The target is a double-stranded RNA-binding domain of Staufen, a maternal effect protein of Drosophila melanogaster. The site is a leucine-rich helical surface bordered by loops that offer polar side chains and backbone groups.

Target sequence: HMKEQLLYLSKLLDFEVNFSDYPKGNHNEFLTIVTLSTHPPQICHGVGKSSEESQNDAASNALKILSK

Starting antibody Fv: VH: QVQLQQSGPRLVRPSQTLSLTCAISGDSISRLLVMSSWIRQSPSRGLEWLGRTSPPQGWTNYYAVSVKSRITVNPDTSRNQFTLQLNSVTPEDTALYYCARTEYEFFEGRFYFYWGQGTLVTVSS VL: QSALTQPASVSGSPGQSITISCTGTSSDIGYNDFVSWYQQHPDKAPKVLLYDVSKRASGVSSRFSGSKSGNTASLTISGLQAEDQADYHCSSLTKSRTWVFGGGTKLTVL

Numbering runs sequentially along each chain; antibody residues carry VH or VL, and unprefixed residues belong to the target. All structures here are predicted, and each change in binding is a computational model's assessment of them, not a measurement.

At the outset, VH L32, VH L33 and VH M35 of CDR-H1 cover L12, L13 and L66 between them, while CDR-H2 meets the loops around D14, F15 and H39. In CDR-H3, VH Y104 lies against Q5 and L9, VH F106 against L63 and K64, and VH F111 against Y8, L9 and L12. The light chain touches Y8, K11, L12 and D14.

The first step, VH Q57R in CDR-H2, is predicted to boost binding. The glutamine hydrogen-bonds to S37 and the D14 backbone; arginine gives up both bonds, keeping the packing against F15 and the main-chain bond to H39. VH R52 also loses its bond to the L12 backbone. These contacts do not explain the gain, but the mutation is carried forward.

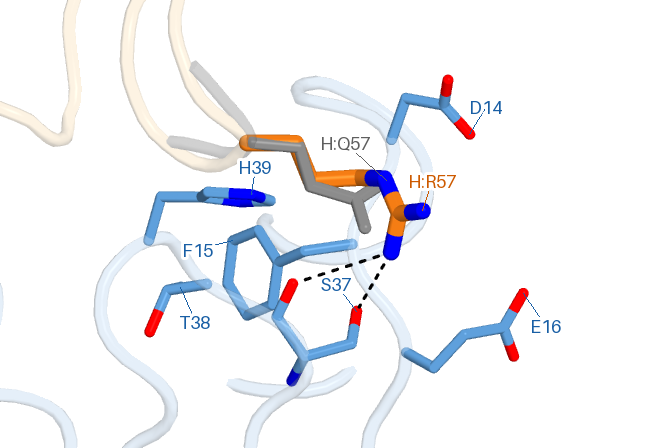
VH Q57R near D14, F15, S37 and H39, with the old side chain gray, the new one orange and target residues blue. These views use one predicted model apiece and draw its polar contacts as dashes; the text counts only contacts that most of the models share.

With VH L33F in CDR-H1, the modelled interaction gets much weaker. Leucine sits among L13, F15 and L66. The ring leaves F15 and reaches L9, L63 and S67, while VH F111 comes off L9 and VH R57 loses its H39 bond. The extra bulk probably disturbs the fit of neighbouring loops, and leucine stays.

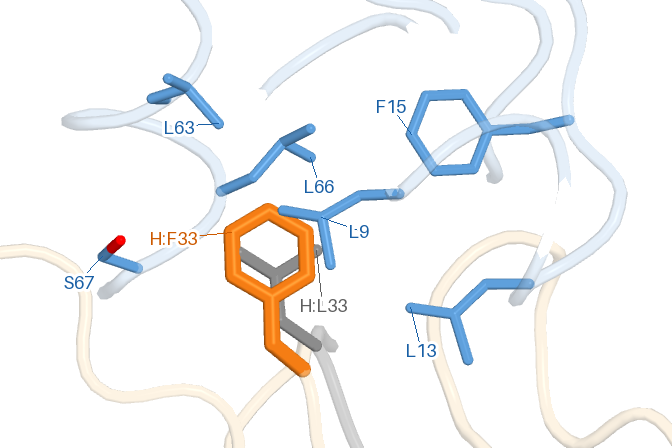
VH L33F with target L9, L13, F15, L63, L66 and S67.

VL R97Q in CDR-L3 is predicted to diminish binding and is not kept. Arginine forms a salt bridge with D14 and hydrogen-bonds to the backbone of K11 and L12. Glutamine retains the K11 bond and still touches D14, but loses the charge pairing and the L12 bond.

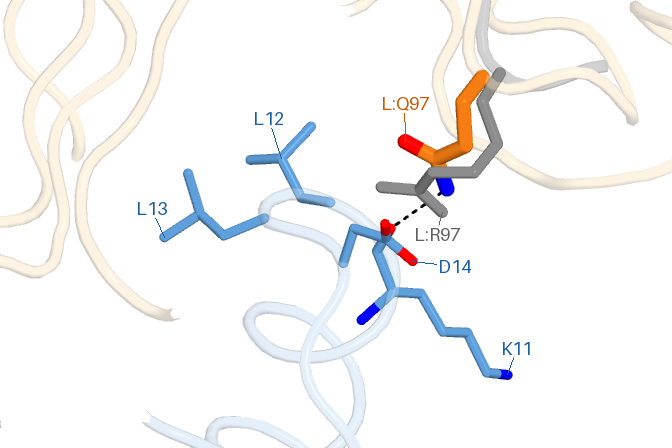
VL R97Q beside target K11, L12 and D14.

At the same position, VL R97N is predicted to be tolerated, with no real change. The short asparagine only grazes K11, L12 and D14, so the salt bridge appears dispensable, and its loss alone cannot explain the glutamine result. With nothing gained, arginine remains.

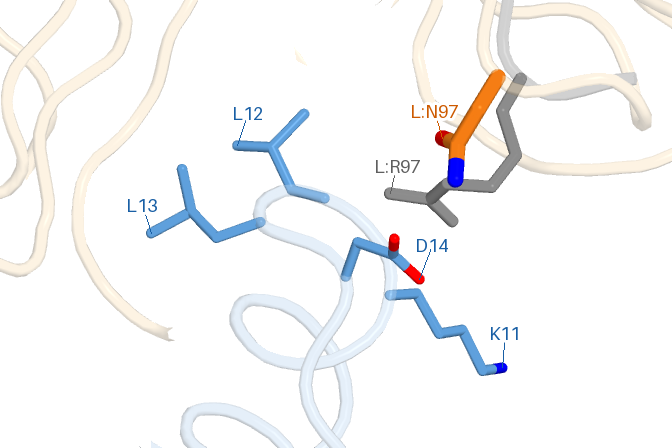
VL R97N beside target K11, L12 and D14.

VH R57M leaves the modelled interaction about as strong as before. Methionine preserves the F15 packing and the main-chain bond to H39, and adds contact with T38. A long, flexible chain may therefore matter more here than positive charge. The best design so far keeps its arginine.

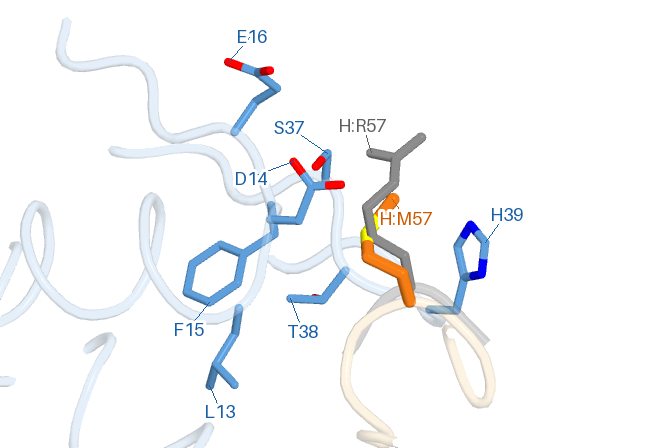
VH R57M near target F15, T38 and H39.

Next door, VH G58S is predicted to be tolerated without benefit. Serine rests against H39, which glycine hardly reaches, but the bond from the VH R57 backbone to H39 disappears. The two effects may cancel, and glycine is retained.

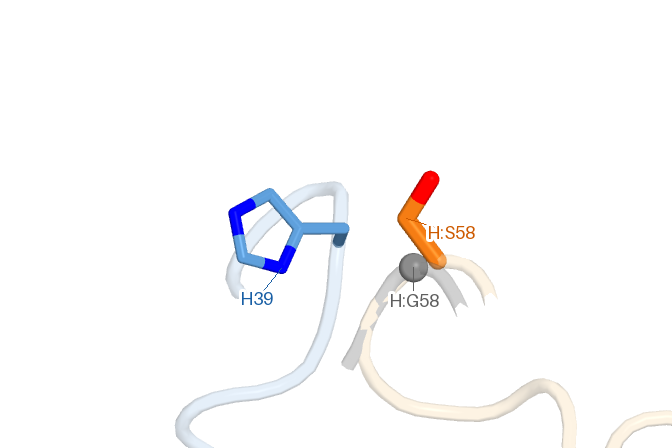
VH G58S next to target H39.

In CDR-H3, VH F111Q is predicted to be damaging. Phenylalanine covers Y8, L9 and L12, whereas glutamine offers only a hydrogen bond to Y8. That bond seems poor compensation for uncovering a hydrophobic stretch of helix, and the mutation is dropped.

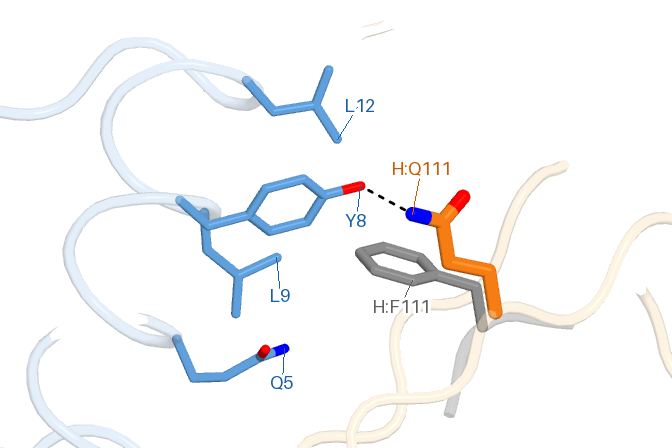
VH F111Q with target Y8, L9 and L12.

Combining VH L33F, VH G109D and VL R97Q makes the modelled interaction weaker. The ring keeps F15 this time, and the aspartate gives CDR-H3 a new hydrogen bond to Q5, while the glutamine again lacks the D14 salt bridge. The loss is milder than with VH L33F alone, although the aspartate's share cannot be separated out. None of the three is kept.

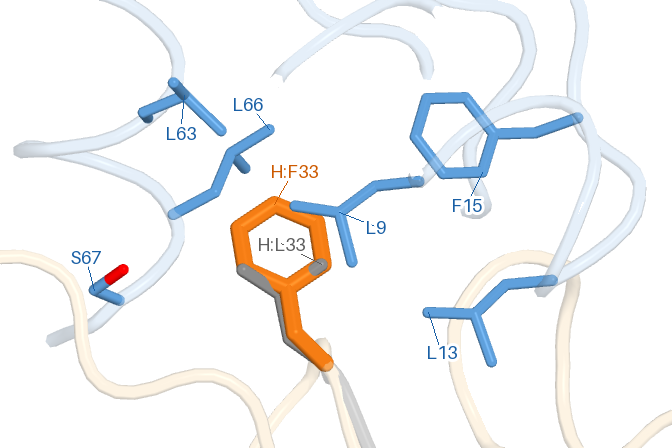
VH L33F among target L9, L13, F15, L63 and L66.

VH F111Q with VL F34E and VL D52F is predicted to diminish binding slightly. The glutamine makes no lasting contact. Glutamate in CDR-L1 hydrogen-bonds to Y8 but surrenders the old ring's packing on K11 and L12, and the new phenylalanine in CDR-L2 lies against Y8, as the aspartate did. That aromatic contact might offset some lost packing, but the set is discarded.

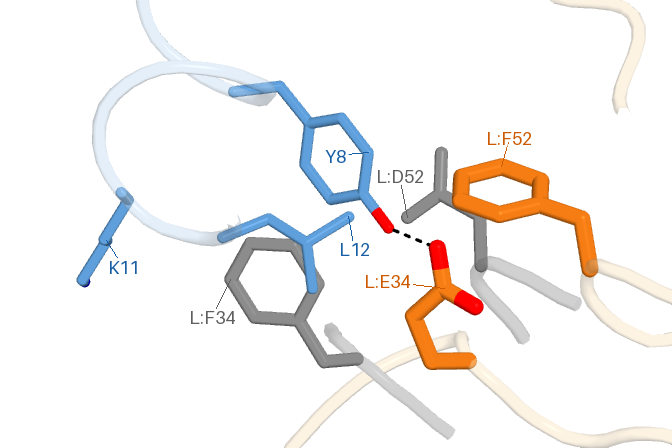
VL F34E and VL D52F around target Y8, K11 and L12.

The modelled interaction gets weaker with VH R57L, so arginine stays. Leucine touches D14 and T38 as well as F15 and holds the H39 main-chain bond, but VH P56 comes away from F15. Since methionine is tolerated, the trouble is more plausibly leucine's branched shape than its lack of charge.

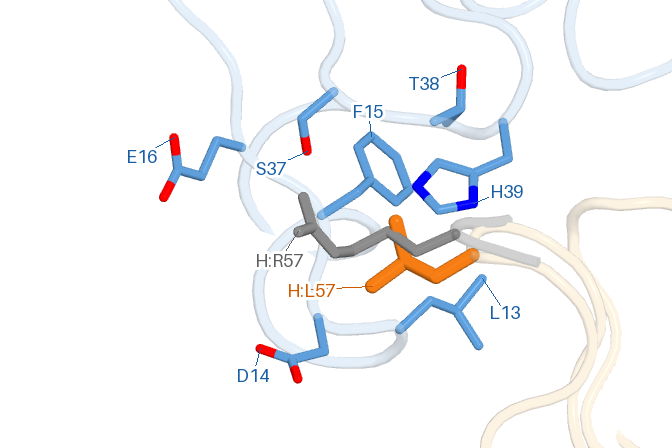
VH R57L near target D14, F15, T38 and H39.

Together, VH L33I, VH M35E and VH E105A are predicted to be severely damaging and are not adopted. Isoleucine trades F15 for L9 and S67, glutamate loses methionine's packing on L12, and VH position 105 has no stable contact either way. VH F111 and VL F34 also leave L12. A charge beside the target's leucines is a likely culprit, though this step does not isolate it.

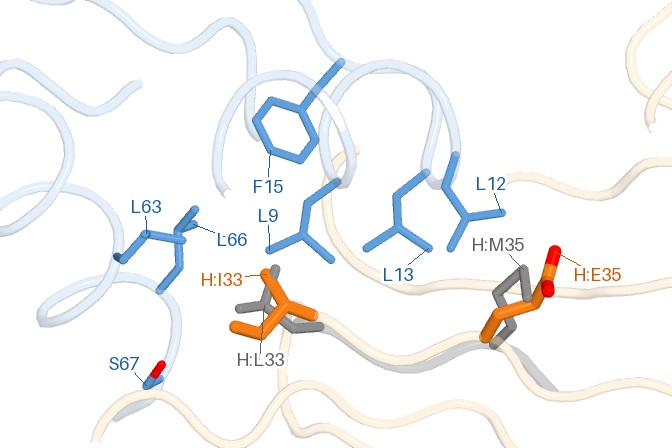
VH L33I and VH M35E with target L9, L12, L13, F15 and L66.

The step combining VH V34L, VH Y104F and VH F106W is predicted to diminish binding greatly. The leucine, like the valine, only brushes L13; phenylalanine keeps tyrosine's contacts with Q5 and L9; and tryptophan adds S67 to L63 and K64. VH R57 loses its H39 bond, but that also happens in tolerated variants. The contacts leave this large loss unexplained, and all three are set aside.

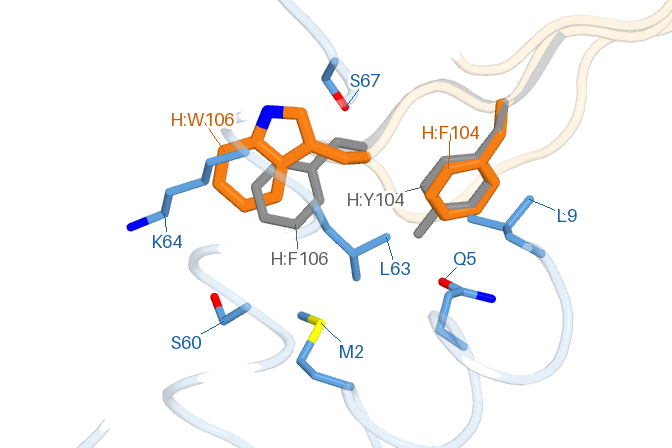
VH F106W and VH Y104F with target Q5, L9, L63, K64 and S67.

VH S36D makes no appreciable difference to predicted binding and is not taken up. Neither side chain has a steady contact with the target. Elsewhere, CDR-H3 gains hydrogen bonds to Q5, while VH F111 leaves L12 and VL R97 loses its salt bridge, shifts that apparently balance.

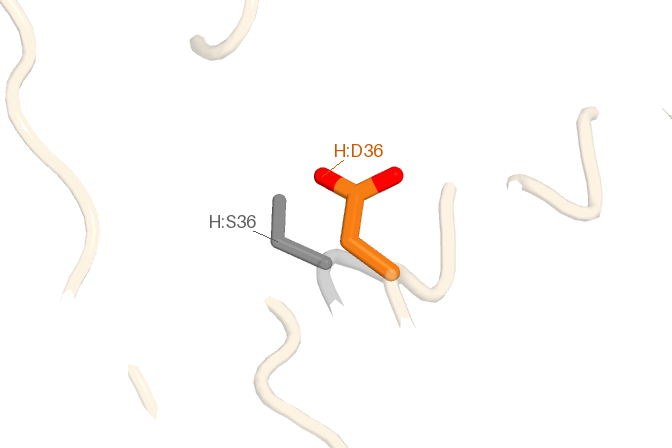
VH S36D, with no target residue close enough to draw.

When VH S54W, VH R57S and VL R97Y come together, the modelled interaction gets far weaker. Tryptophan settles on L13 and F15, while VH P56 loses both and VH L33 loses L13. The new serine gives up F15 and the H39 bond, and tyrosine keeps the K11 bond without the salt bridge. The tryptophan may be displacing existing packing, though any of the three could contribute. The best design so far is unchanged.

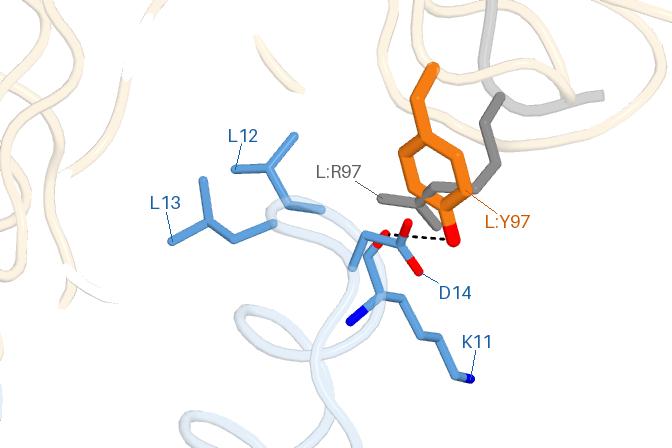
VL R97Y beside target K11, L12 and D14.

VH F106Y, VH F111L and VL D52Y are jointly predicted to be advantageous. VH Y106 keeps the ring contacts with L63 and K64, reaches S67 and hydrogen-bonds to S60. The smaller VH L111 retains only Y8, which now also meets VL Y52 in place of aspartate and, newly, framework VL Y51. VH Y104 gains L63 and a bond to Q5. The added hydrogen bonds and a less polar enclosure for Y8 could both help; no single mutation can be credited, and all three are carried forward.

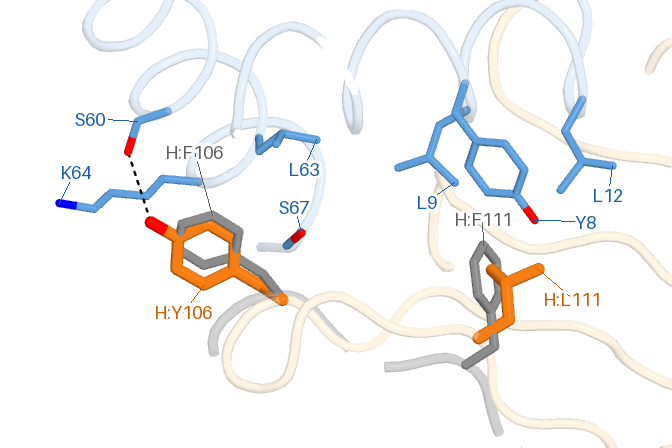
VH F106Y and VH F111L with target Y8, L12, S60, L63 and K64.

On that background, VH P56I makes the modelled interaction stronger. Isoleucine preserves proline's packing against L13 and F15 and its backbone-to-backbone bond with H39, and extends to T38. Nearby, VH L33 shifts from F15 to L9. A larger aliphatic side chain seems to fill this junction of helix and loops better, and it joins the best design so far.

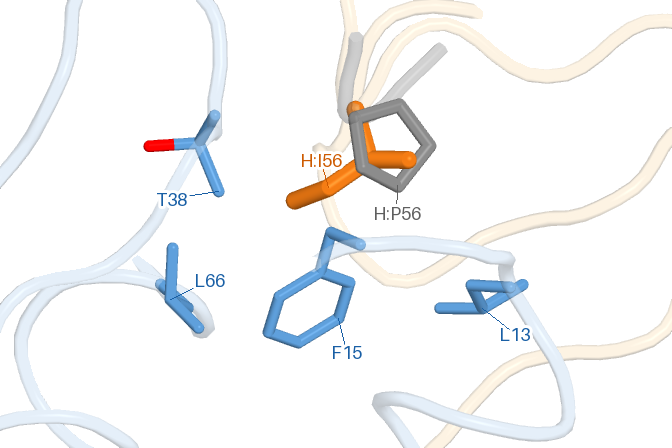
VH P56I among target L13, F15, T38 and L66.

VH M35E with the reversions VH I56P and VH R57Q is predicted to be highly damaging. Glutamate loses methionine's packing on L12 and L13, and proline lets go of L13 and T38. Glutamine recovers bonds to S37 and H39 but lacks the D14 salt bridge that arginine makes in this background. Two favourable mutations are undone here, so the glutamate cannot take all the blame. The combination is rejected.

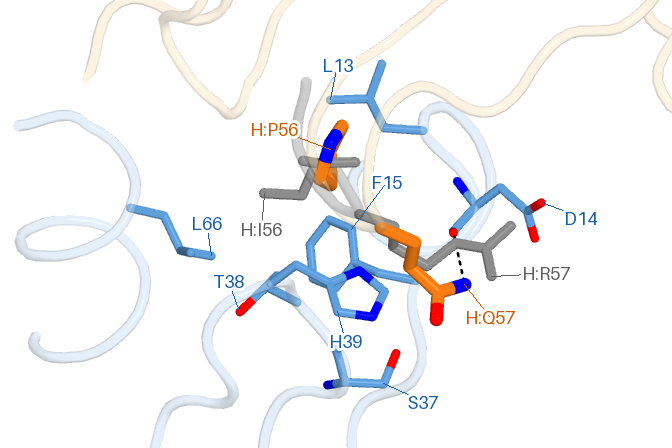
VH R57Q and VH I56P near target L13, D14, F15, S37, T38 and H39.

Tried on the newer background, VH S36D is again predicted to be tolerated, with no gain. The position still makes no steady contact. Among other shifts, VH Y104 regains its bond to Q5 and VH Y106 loses its bond to S60. Serine stays.

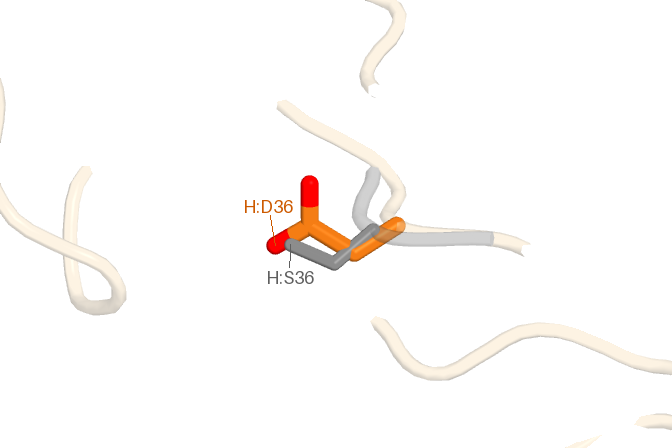
VH S36D, with no target residue near enough to be shown.

The best design overall carries VH P56I, VH Q57R, VH F106Y, VH F111L and VL D52Y. Its interface is confidently modelled, and it is predicted to bind far better than the starting antibody.

Final design: VH: QVQLQQSGPRLVRPSQTLSLTCAISGDSISRLLVMSSWIRQSPSRGLEWLGRTSPIRGWTNYYAVSVKSRITVNPDTSRNQFTLQLNSVTPEDTALYYCARTEYEYFEGRLYFYWGQGTLVTVSS VL: QSALTQPASVSGSPGQSITISCTGTSSDIGYNDFVSWYQQHPDKAPKVLLYYVSKRASGVSSRFSGSKSGNTASLTISGLQAEDQADYHCSSLTKSRTWVFGGGTKLTVL

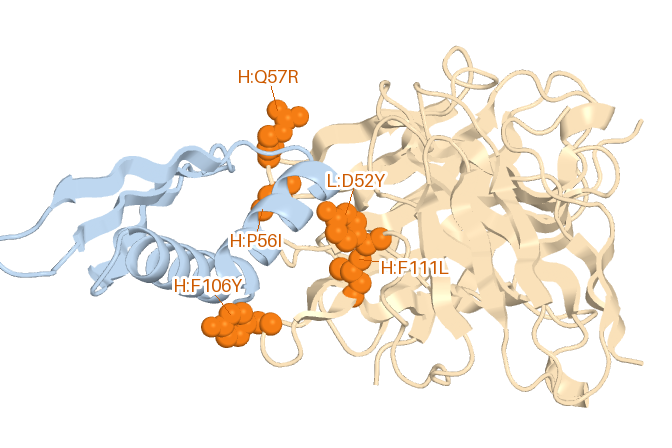
The whole final complex, with the target pale blue, the antibody pale orange and side chains that differ from the start as orange spheres.

The predictions favour a binder that covers L9, L12, L13 and L66 with moderately sized hydrophobic side chains: leucine at VH 33, methionine at VH 35 and isoleucine at VH 56, the last also reaching F15 and T38. Around Y8 and L12, they favour a nonpolar residue at VH 111 alongside the rings of VL F34, VL Y51, VL Y52 and VL W99. Tyrosines at VH 104 and VH 106 cover L63, with the latter bonding to S60, although the mutations at VH 106, VH 111 and VL 52 are supported only as a group.

At the edge near D14, the favoured design has arginine at VH 57 and VL 97. Methionine and asparagine, respectively, do about as well in the model, so neither charge looks essential. The predictions argue against phenylalanine at VH 33, leucine at VH 57 and glutamine at VH 57, VH 111 or VL 97. On the weaker evidence of combined mutations, they also discourage glutamate at VH 35 and tryptophan at VH 54 or VH 106. Across this surface, they favour a close hydrophobic fit over added bulk, with charged groups kept to the rim.